The starting design is a 93-residue minibinder directed at a hemerythrin from Streptomycetaceae. Its sequence is: QRLLDSADAARILRELKRLFRRFFRRYFPDVDDAQLDDLLEQVDDLFEVAPDDLDRFESMVEILIDMYFAAYGNDELAARLKRELRRFFRRLR

The target sequence, which may be one domain of the protein, is: MGHGGDVIDELTTDHREVADYFGQFHRAPPGSHDRKRLLDRLTVELVRHSVAEEQHLYPAVREHLPNGGKIADKELADHAQVEQMLKELEGMEPRDPAFDPTVRALQREVIAHIHDEESTLFVRMRRDCGEDTLWDLGEKVRTAKKTSPTRPHPGTPSTPPANRLVDPGIGMVDRARDLLTGRGR

This is the structural model for those sequences.
Amino acid sequence: MGHGGDVIDELTTDHREVADYFGQFHRAPPGSHDRKRLLDRLTVELVRHSVAEEQHLYPAVREHLPNGGKIADKELADHAQVEQMLKELEGMEPRDPAFDPTVRALQREVIAHIHDEESTLFVRMRRDCGEDTLWDLGEKVRTAKKTSPTRPHPGTPSTPPANRLVDPGIGMVDRARDLLTGRGR
Amino acid sequence: QRLLDSADAARILRELKRLFRRFFRRYFPDVDDAQLDDLLEQVDDLFEVAPDDLDRFESMVEILIDMYFAAYGNDELAARLKRELRRFFRRLR
Repeated sequence: MGHGGDVIDELTTDHREVADYFGQFHRAPPGSHDRKRLLDRLTVELVRHSVAEEQHLYPAVREHLPNGGKIADKELADHAQVEQMLKELEGMEPRDPAFDPTVRALQREVIAHIHDEESTLFVRMRRDCGEDTLWDLGEKVRTAKKTSPTRPHPGTPSTPPANRLVDPGIGMVDRARDLLTGRGR
Repeated sequence: QRLLDSADAARILRELKRLFRRFFRRYFPDVDDAQLDDLLEQVDDLFEVAPDDLDRFESMVEILIDMYFAAYGNDELAARLKRELRRFFRRLR
């Protein structure tokens, strides 16, 4: 399900959850199955978070913020880069010498994402969007996360309306695969 | 935001890493040297993302601290380290 509140509350809580998975990752021994398990859990949450932003947050950014189109395009490009790294990690064993360096690169991009959104984008949305709009987006983001993909799928649509049509089908397949393999537990 | 040359950047990173090492030796003496070295490499990585923007770099280091301390449940030590960081960065400005 989701966490609650308006869209900024919801997405900020996602950021804290992802940060917690990185913290747990650092405590797990290098090369361990625990690192792979934690990365898989982190991937599930980060993909759900990113898809909800693509389906609902960034379209609202385009609509409501001055220069919103350029802001949204930059965020989508950053998401594509993150998604490519997640895809590479999906195919790696934890003892692969590239595994930990790739997770470190992923973490770097996620930290930049959290900073850019929380220190700038979310501040501007509270200024430029009405409270009712932020609450409605919170509900839309929570709903999108229920059926979103849980695995990286580079090259699939990242903007509405196509992503809203395709993502629930991909999400159902991903969740079936996760159940059968135990991934993300 | 002031642009930094490579000599200034190297000095700032050395001083920042000394701050981290002093803090961890005082408050986390049991931390393995390899774990601390890994954290300090991540600080280097964050600098590479934001070499022109000291405010952005400081903010990202604070997020890294939160990530590192969140799983240990030690919000007070995270807050203390972040206060020392803010003092450090104020001196640079």

No experiment stands behind this work: all structures and effects on binding are computed.

The binder lays its second and third helices against a largely helical face of the target. From helix 2, Asp38 and Glu41 form salt bridges with the target's Arg104, while Asp45, Leu46 and Val49 lie against its Arg108. From helix 3, Met60, Ile63, Leu64 and Met67 gather around the target's Ile111. Binder Arg56 pairs with the target's Asp116 at one end of this helix, and binder Tyr72 meets its Arg27 at the other. Each mutant is made from the current lead, initially this design.

## Mutant 1: D38Y/A71Y

Binder Asp38 pairs with the target's Arg104, and Ala71 sits against its Gly23, Gln24 and Arg27. The predicted outcome is a large loss of affinity. The mutant cannot be placed reliably on the target. A tyrosine may be too bulky for the space alanine occupies, but the lost charge at position 38 could also contribute.

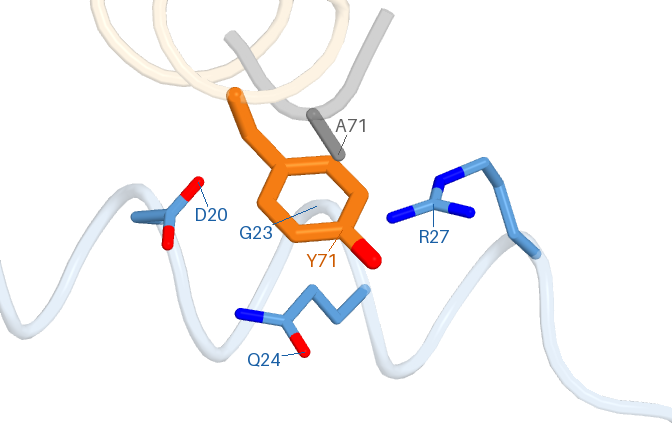
A71Y, overlaid on the earlier design's pose, with the old side chain gray, the new one orange, and target residues Asp20, Gly23, Gln24 and Arg27 blue. Only one of the repeated predictions is pictured each time, with dashes for its possible hydrogen bonds; the description keeps to bonds found in a majority of the models.

## Mutant 2: Y27D/I63M

Binder Tyr27, in helix 1, has no persistent partner on the target, whereas Ile63 touches the target's Ile111, Ile114 and His115. The mutant is predicted to perform worse than the current lead. Met63 keeps the isoleucine contacts but loses His115, as does the hydrogen bond from binder Ser59. Methionine may fit this patch less well, although Asp27, still without a partner, could disturb the binder's own fold.

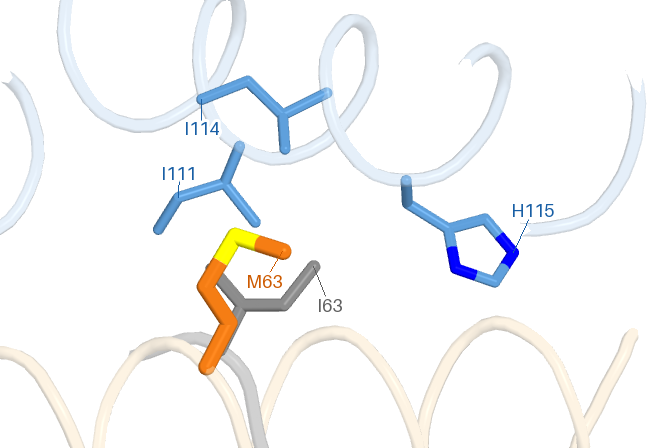
I63M beside the target's Ile111, Ile114 and His115.

## Mutant 3: L46M/I63L

Binder Leu46 rests on the target's Arg108 and Ile111, and Ile63 meets Ile111 from the adjacent helix. These changes are expected to make the binder much less potent. No dependable binding pose emerges. Both replacements are hydrophobic, which suggests that side-chain shape matters here as well as polarity.

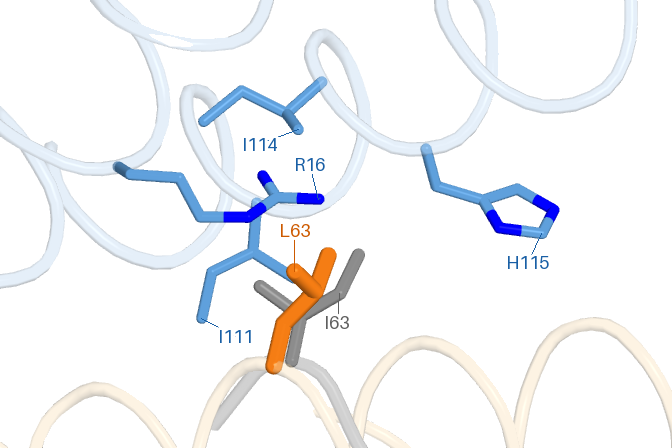
I63L with the target's Arg16, Ile111, Ile114 and His115.

## Mutant 4: Q42L/S59G

Binder Gln42 hydrogen-bonds to the target's His26 and Gln107 and leans on Arg104, while Ser59 hydrogen-bonds to its His115. The predicted effect on binding is favorable, and this mutant becomes the current lead. Leu42 lies against Arg104, Gln107 and Arg108, Gly59 only grazes His115, and binder Asp38 loses its salt bridge. Leucine's fit along the nonpolar stems of those long side chains may outweigh the lost polar bonds, though the glycine's share is unknown.

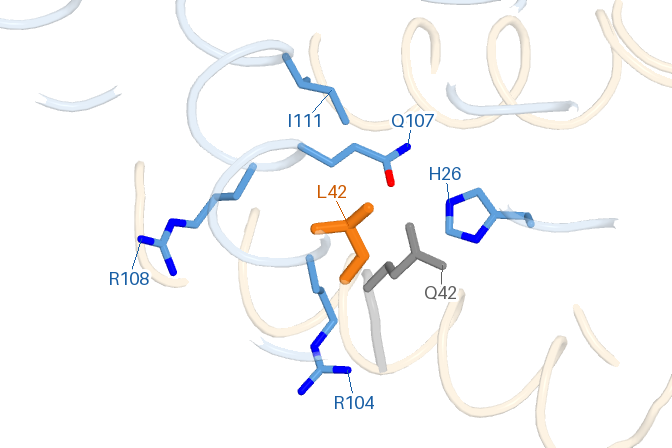
Q42L among the target's His26, Arg104, Gln107, Arg108 and Ile111.

## Mutant 5: M67L/Y72Q

Binder Met67 reaches the target's Ala19, Phe22, Gln107 and Ile111 and makes a backbone hydrogen bond with Gly23; Tyr72 lies on its Arg27. Predicted affinity falls sharply. The modelled complex is too uncertain to show new contacts. Leucine may lack methionine's reach, or glutamine may be a poor substitute for a ring against arginine.

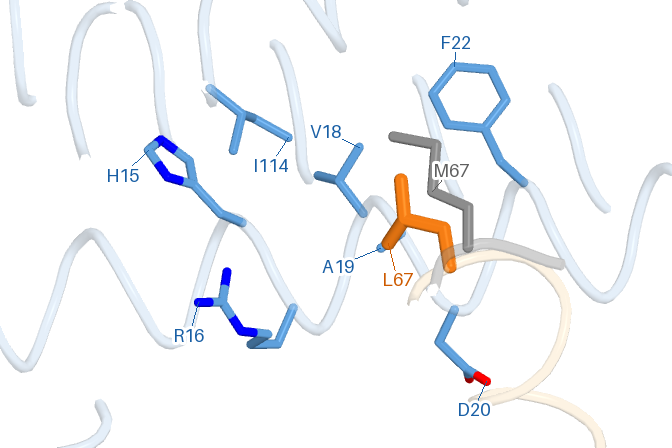
M67L, overlaid on the earlier design's pose, near target residues including Ala19, Phe22 and Ile114.

## Mutant 6: L46F/I63L

Binder Leu46 and Ile63 both contact the target's Ile111, with Leu46 also touching Arg108 and Ile63 touching Ile114 and His115. In the prediction, this mutant fares far worse than the current lead. Again there is no trustworthy pose. The shared I63L is a suspect, but both mutants carrying it also replace Leu46, so either position could be responsible.

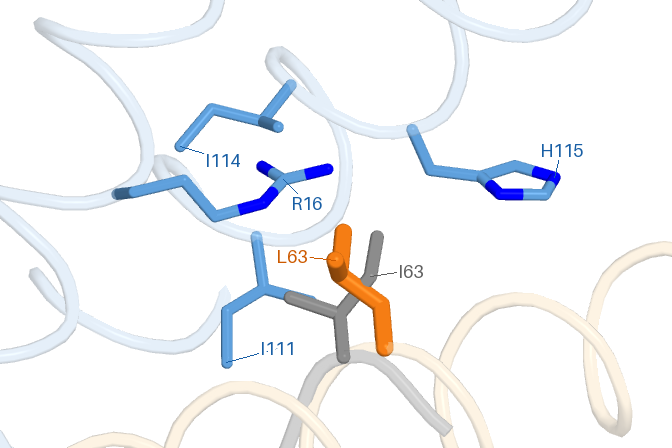
I63L shown against the target's Arg16, Ile111, Ile114 and His115.

## Mutant 7: D38E/A70S

Binder Asp38 now only brushes the target's Arg104, and Ala70 sits against its Asp20. The pair is predicted to make the binder more potent, and both changes are carried forward. Glu38 forms a salt bridge with the target's Arg35 and a hydrogen bond to His26, despite approaching the like-charged Asp100. Ser70 hydrogen-bonds to Asp20. The longer acid and the added hydroxyl each find polar partners, so either could account for the gain.

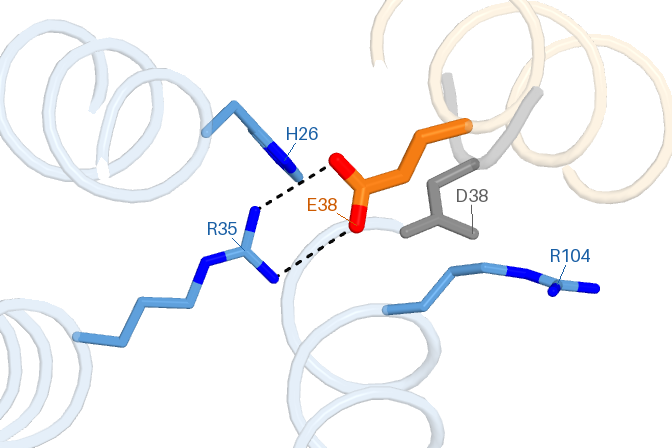
D38E with the target's His26, Arg35 and Arg104.

## Mutant 8: E41S/L42H

Binder Glu41 forms a salt bridge with the target's Arg104, and Leu42 covers its Arg104, Gln107 and Arg108. The computed verdict on binding is unfavorable. Ser41 offers Arg104 hydrogen bonds in place of a charge pair, and His42 touches His26 and Arg104 but leaves Gln107 and Arg108. Binder Glu38 also loses Arg35, and Asp45 loses Arg108. Helix 2 seems to give up both charge pairing and nonpolar contact.

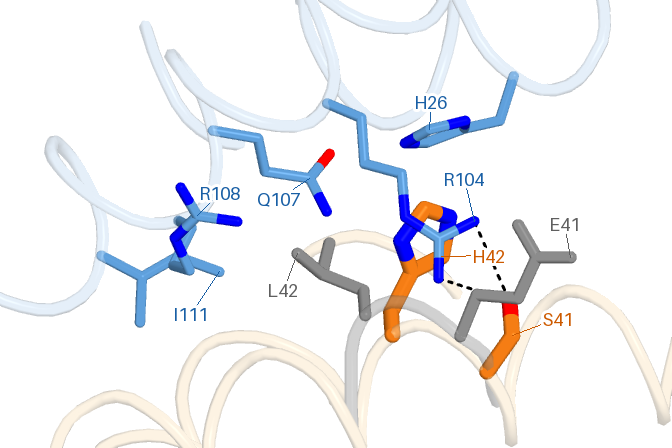
L42H and E41S near the target's His26, Arg104, Gln107, Arg108 and Ile111.

## Mutant 9: Q35V/M67I

Binder Gln35 hydrogen-bonds to the backbone of the target's His26, and Met67 spans its Ala19, Phe22, Gln107 and Ile111. A loss of affinity is predicted. Val35 makes no lasting contact, while Ile67 retains methionine's partners. The missing hydrogen bond is the visible cost, although a branched residue at 67 may also fit less comfortably.

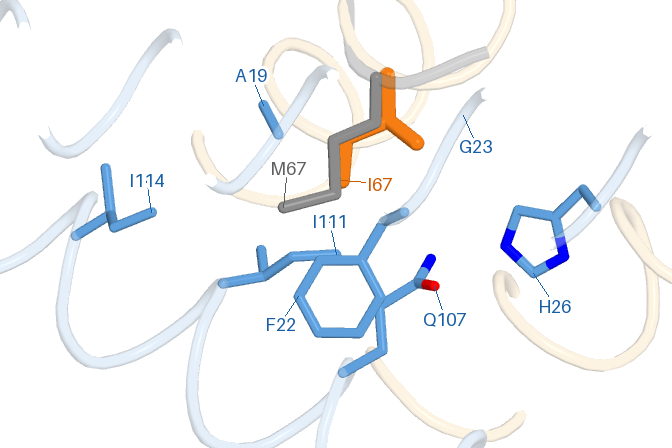
M67I among target residues including Ala19, Phe22, Gln107 and Ile111.

## Mutant 10: F89L

Binder Phe89 lies in helix 4 and has no regular contact with the target. The mutant is predicted to outperform the current lead and takes its place. Leu89 makes no such contact either, so the interface does not explain the gain. An effect on the packing of the binder's own helices is possible.

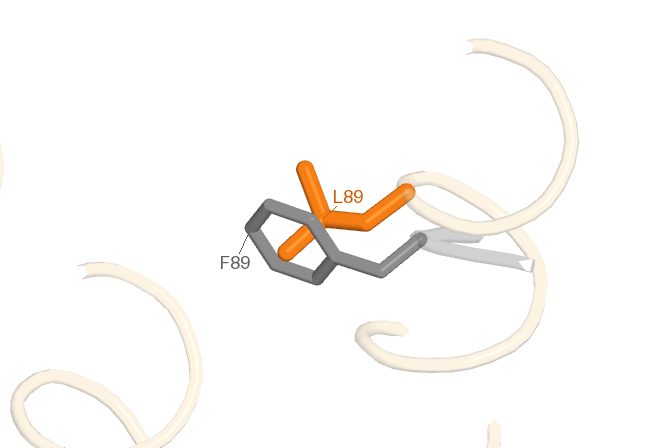
F89L, with no target residue near enough to be drawn.

## Mutant 11: E38G

Binder Glu38 pairs with the target's Arg35 and lies close to its Asp100. This change is expected to leave the binder less potent. Gly38 makes only a glancing contact with Arg104. Since the change is made alone, it suggests that the salt bridge is worth the nearby repulsion, though glycine may also loosen the helix.

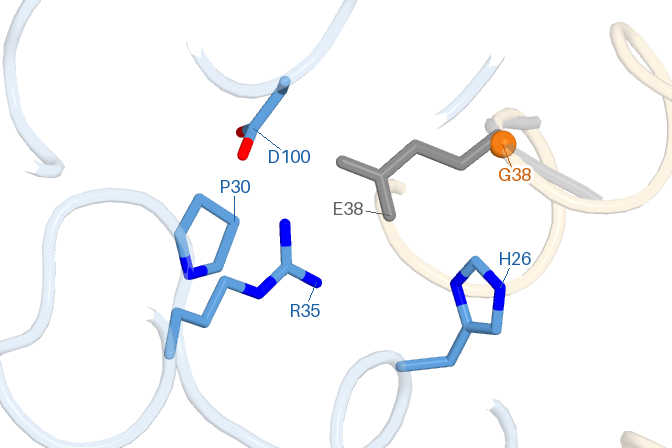
E38G with the target's His26, Pro30, Arg35 and Asp100.

## Mutant 12: L64A

Binder Leu64 presses against the target's Ile111. The predicted effect on binding is strongly unfavorable. Ala64 hardly reaches Ile111; binder Leu42 picks up contact with that residue, and Tyr68 loses the target's His26. This single truncation probably leaves a gap in the hydrophobic center that its neighbors cannot adequately fill.

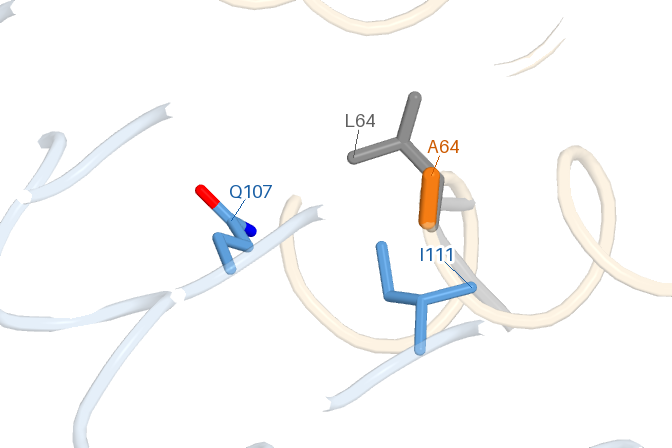
L64A beside the target's Gln107 and Ile111.

## Mutant 13: G59S/I63V

Binder Gly59 skims the target's His115, and Ile63 contacts its Ile111, Ile114 and His115. The prediction is a large drop in affinity. Val63 no longer reaches His115, although binder Ser59 and Arg56 now lie against it. Farther along helix 3, Ser70 loses its bond to the target's Asp20 and Ala71 leaves Gly23. The shorter valine may let the helix shift, but the restored serine cannot be excluded as a cause.

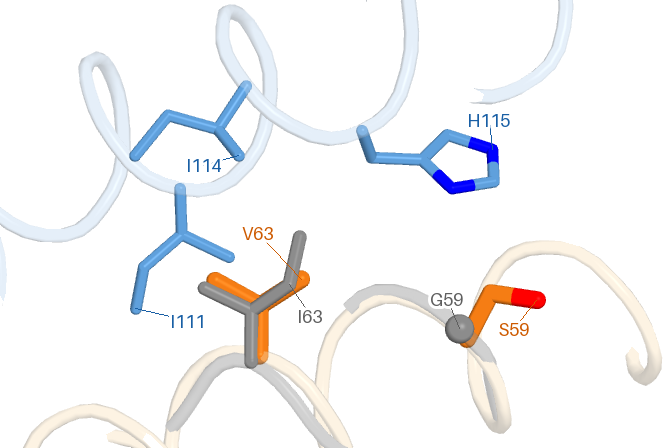
I63V and G59S with the target's Ile111, Ile114 and His115.

## Mutant 14: A71G/Y72F

Binder Ala71 touches the target's Gly23 and Gln24, and Tyr72 rests on its Arg27. Predicted binding is on par with the current lead, which is retained. Gly71 has only faint contact with Asp20 and Arg27, while Phe72 stays on Arg27. The alanine methyl and tyrosine hydroxyl appear dispensable, unless the two effects cancel.

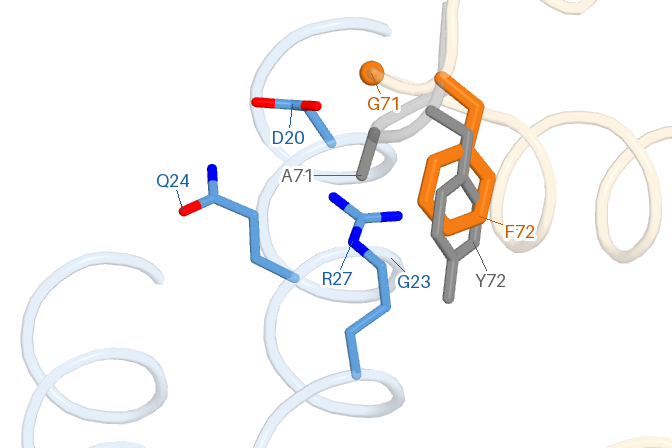
A71G and Y72F near the target's Asp20, Gly23, Gln24 and Arg27.

## Mutant 15: R56Q/S70E

Binder Arg56 forms a salt bridge with the target's Asp116, and Ser70 hydrogen-bonds to its Asp20. The changes are predicted to make the binder far less potent. Gln56 just grazes His115, and Glu70 finds no stable partner. Helix 3 thus loses a polar anchor at each end, and Glu70 may also be repelled by Asp20.

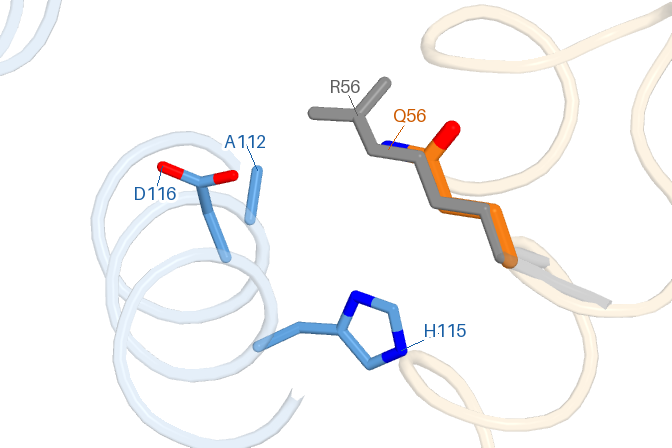
R56Q with the target's Ala112, His115 and Asp116.

## What the target wants

The best design overall is mutant 10, which carries D38E/Q42L/S59G/A70S/F89L. It has a confidently modelled interface and is predicted to bind far better than the starting design. Its sequence is: QRLLDSADAARILRELKRLFRRFFRRYFPDVDDAQLDELLELVDDLFEVAPDDLDRFEGMVEILIDMYFSAYGNDELAARLKRELRRFLRRLR

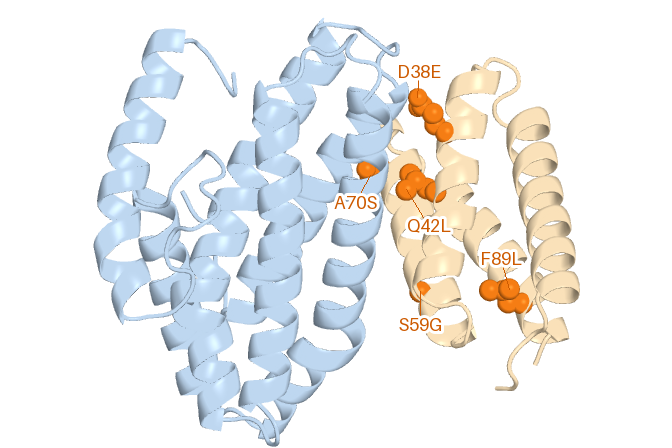
The final complex, with the target pale blue, the binder pale orange, and side chains that differ from the start as orange spheres.

The predictions favor a closely fitted hydrophobic center around the target's Ile111, supplied by binder Leu46, Met60, Ile63, Leu64 and Met67. The evidence is clearest for Leu64, which should not be cut back to alanine. Even conservative replacements at 46, 63 and 67 accompany predicted losses, though always alongside another change. Leucine at 42 appears to extend this center along the stems of the target's Arg104 and Arg108.

Around the center, the predictions favor complementary polar groups: binder Glu38 for the target's Arg35, Glu41 for Arg104, Arg56 for Asp116, Ser70 for Asp20, and Gln35 for the His26 backbone. Of these, only Glu38 is tested alone. Small residues suit positions 59 and 71, and either tyrosine or phenylalanine serves at 72 against the target's Arg27. Leucine at 89 is favored for reasons the contacts do not reveal. The changes to avoid are those that shrink or reshape the hydrophobic center or remove its flanking salt bridges, and probably those that add bulk at 71 or place an acid opposite the target's Asp20.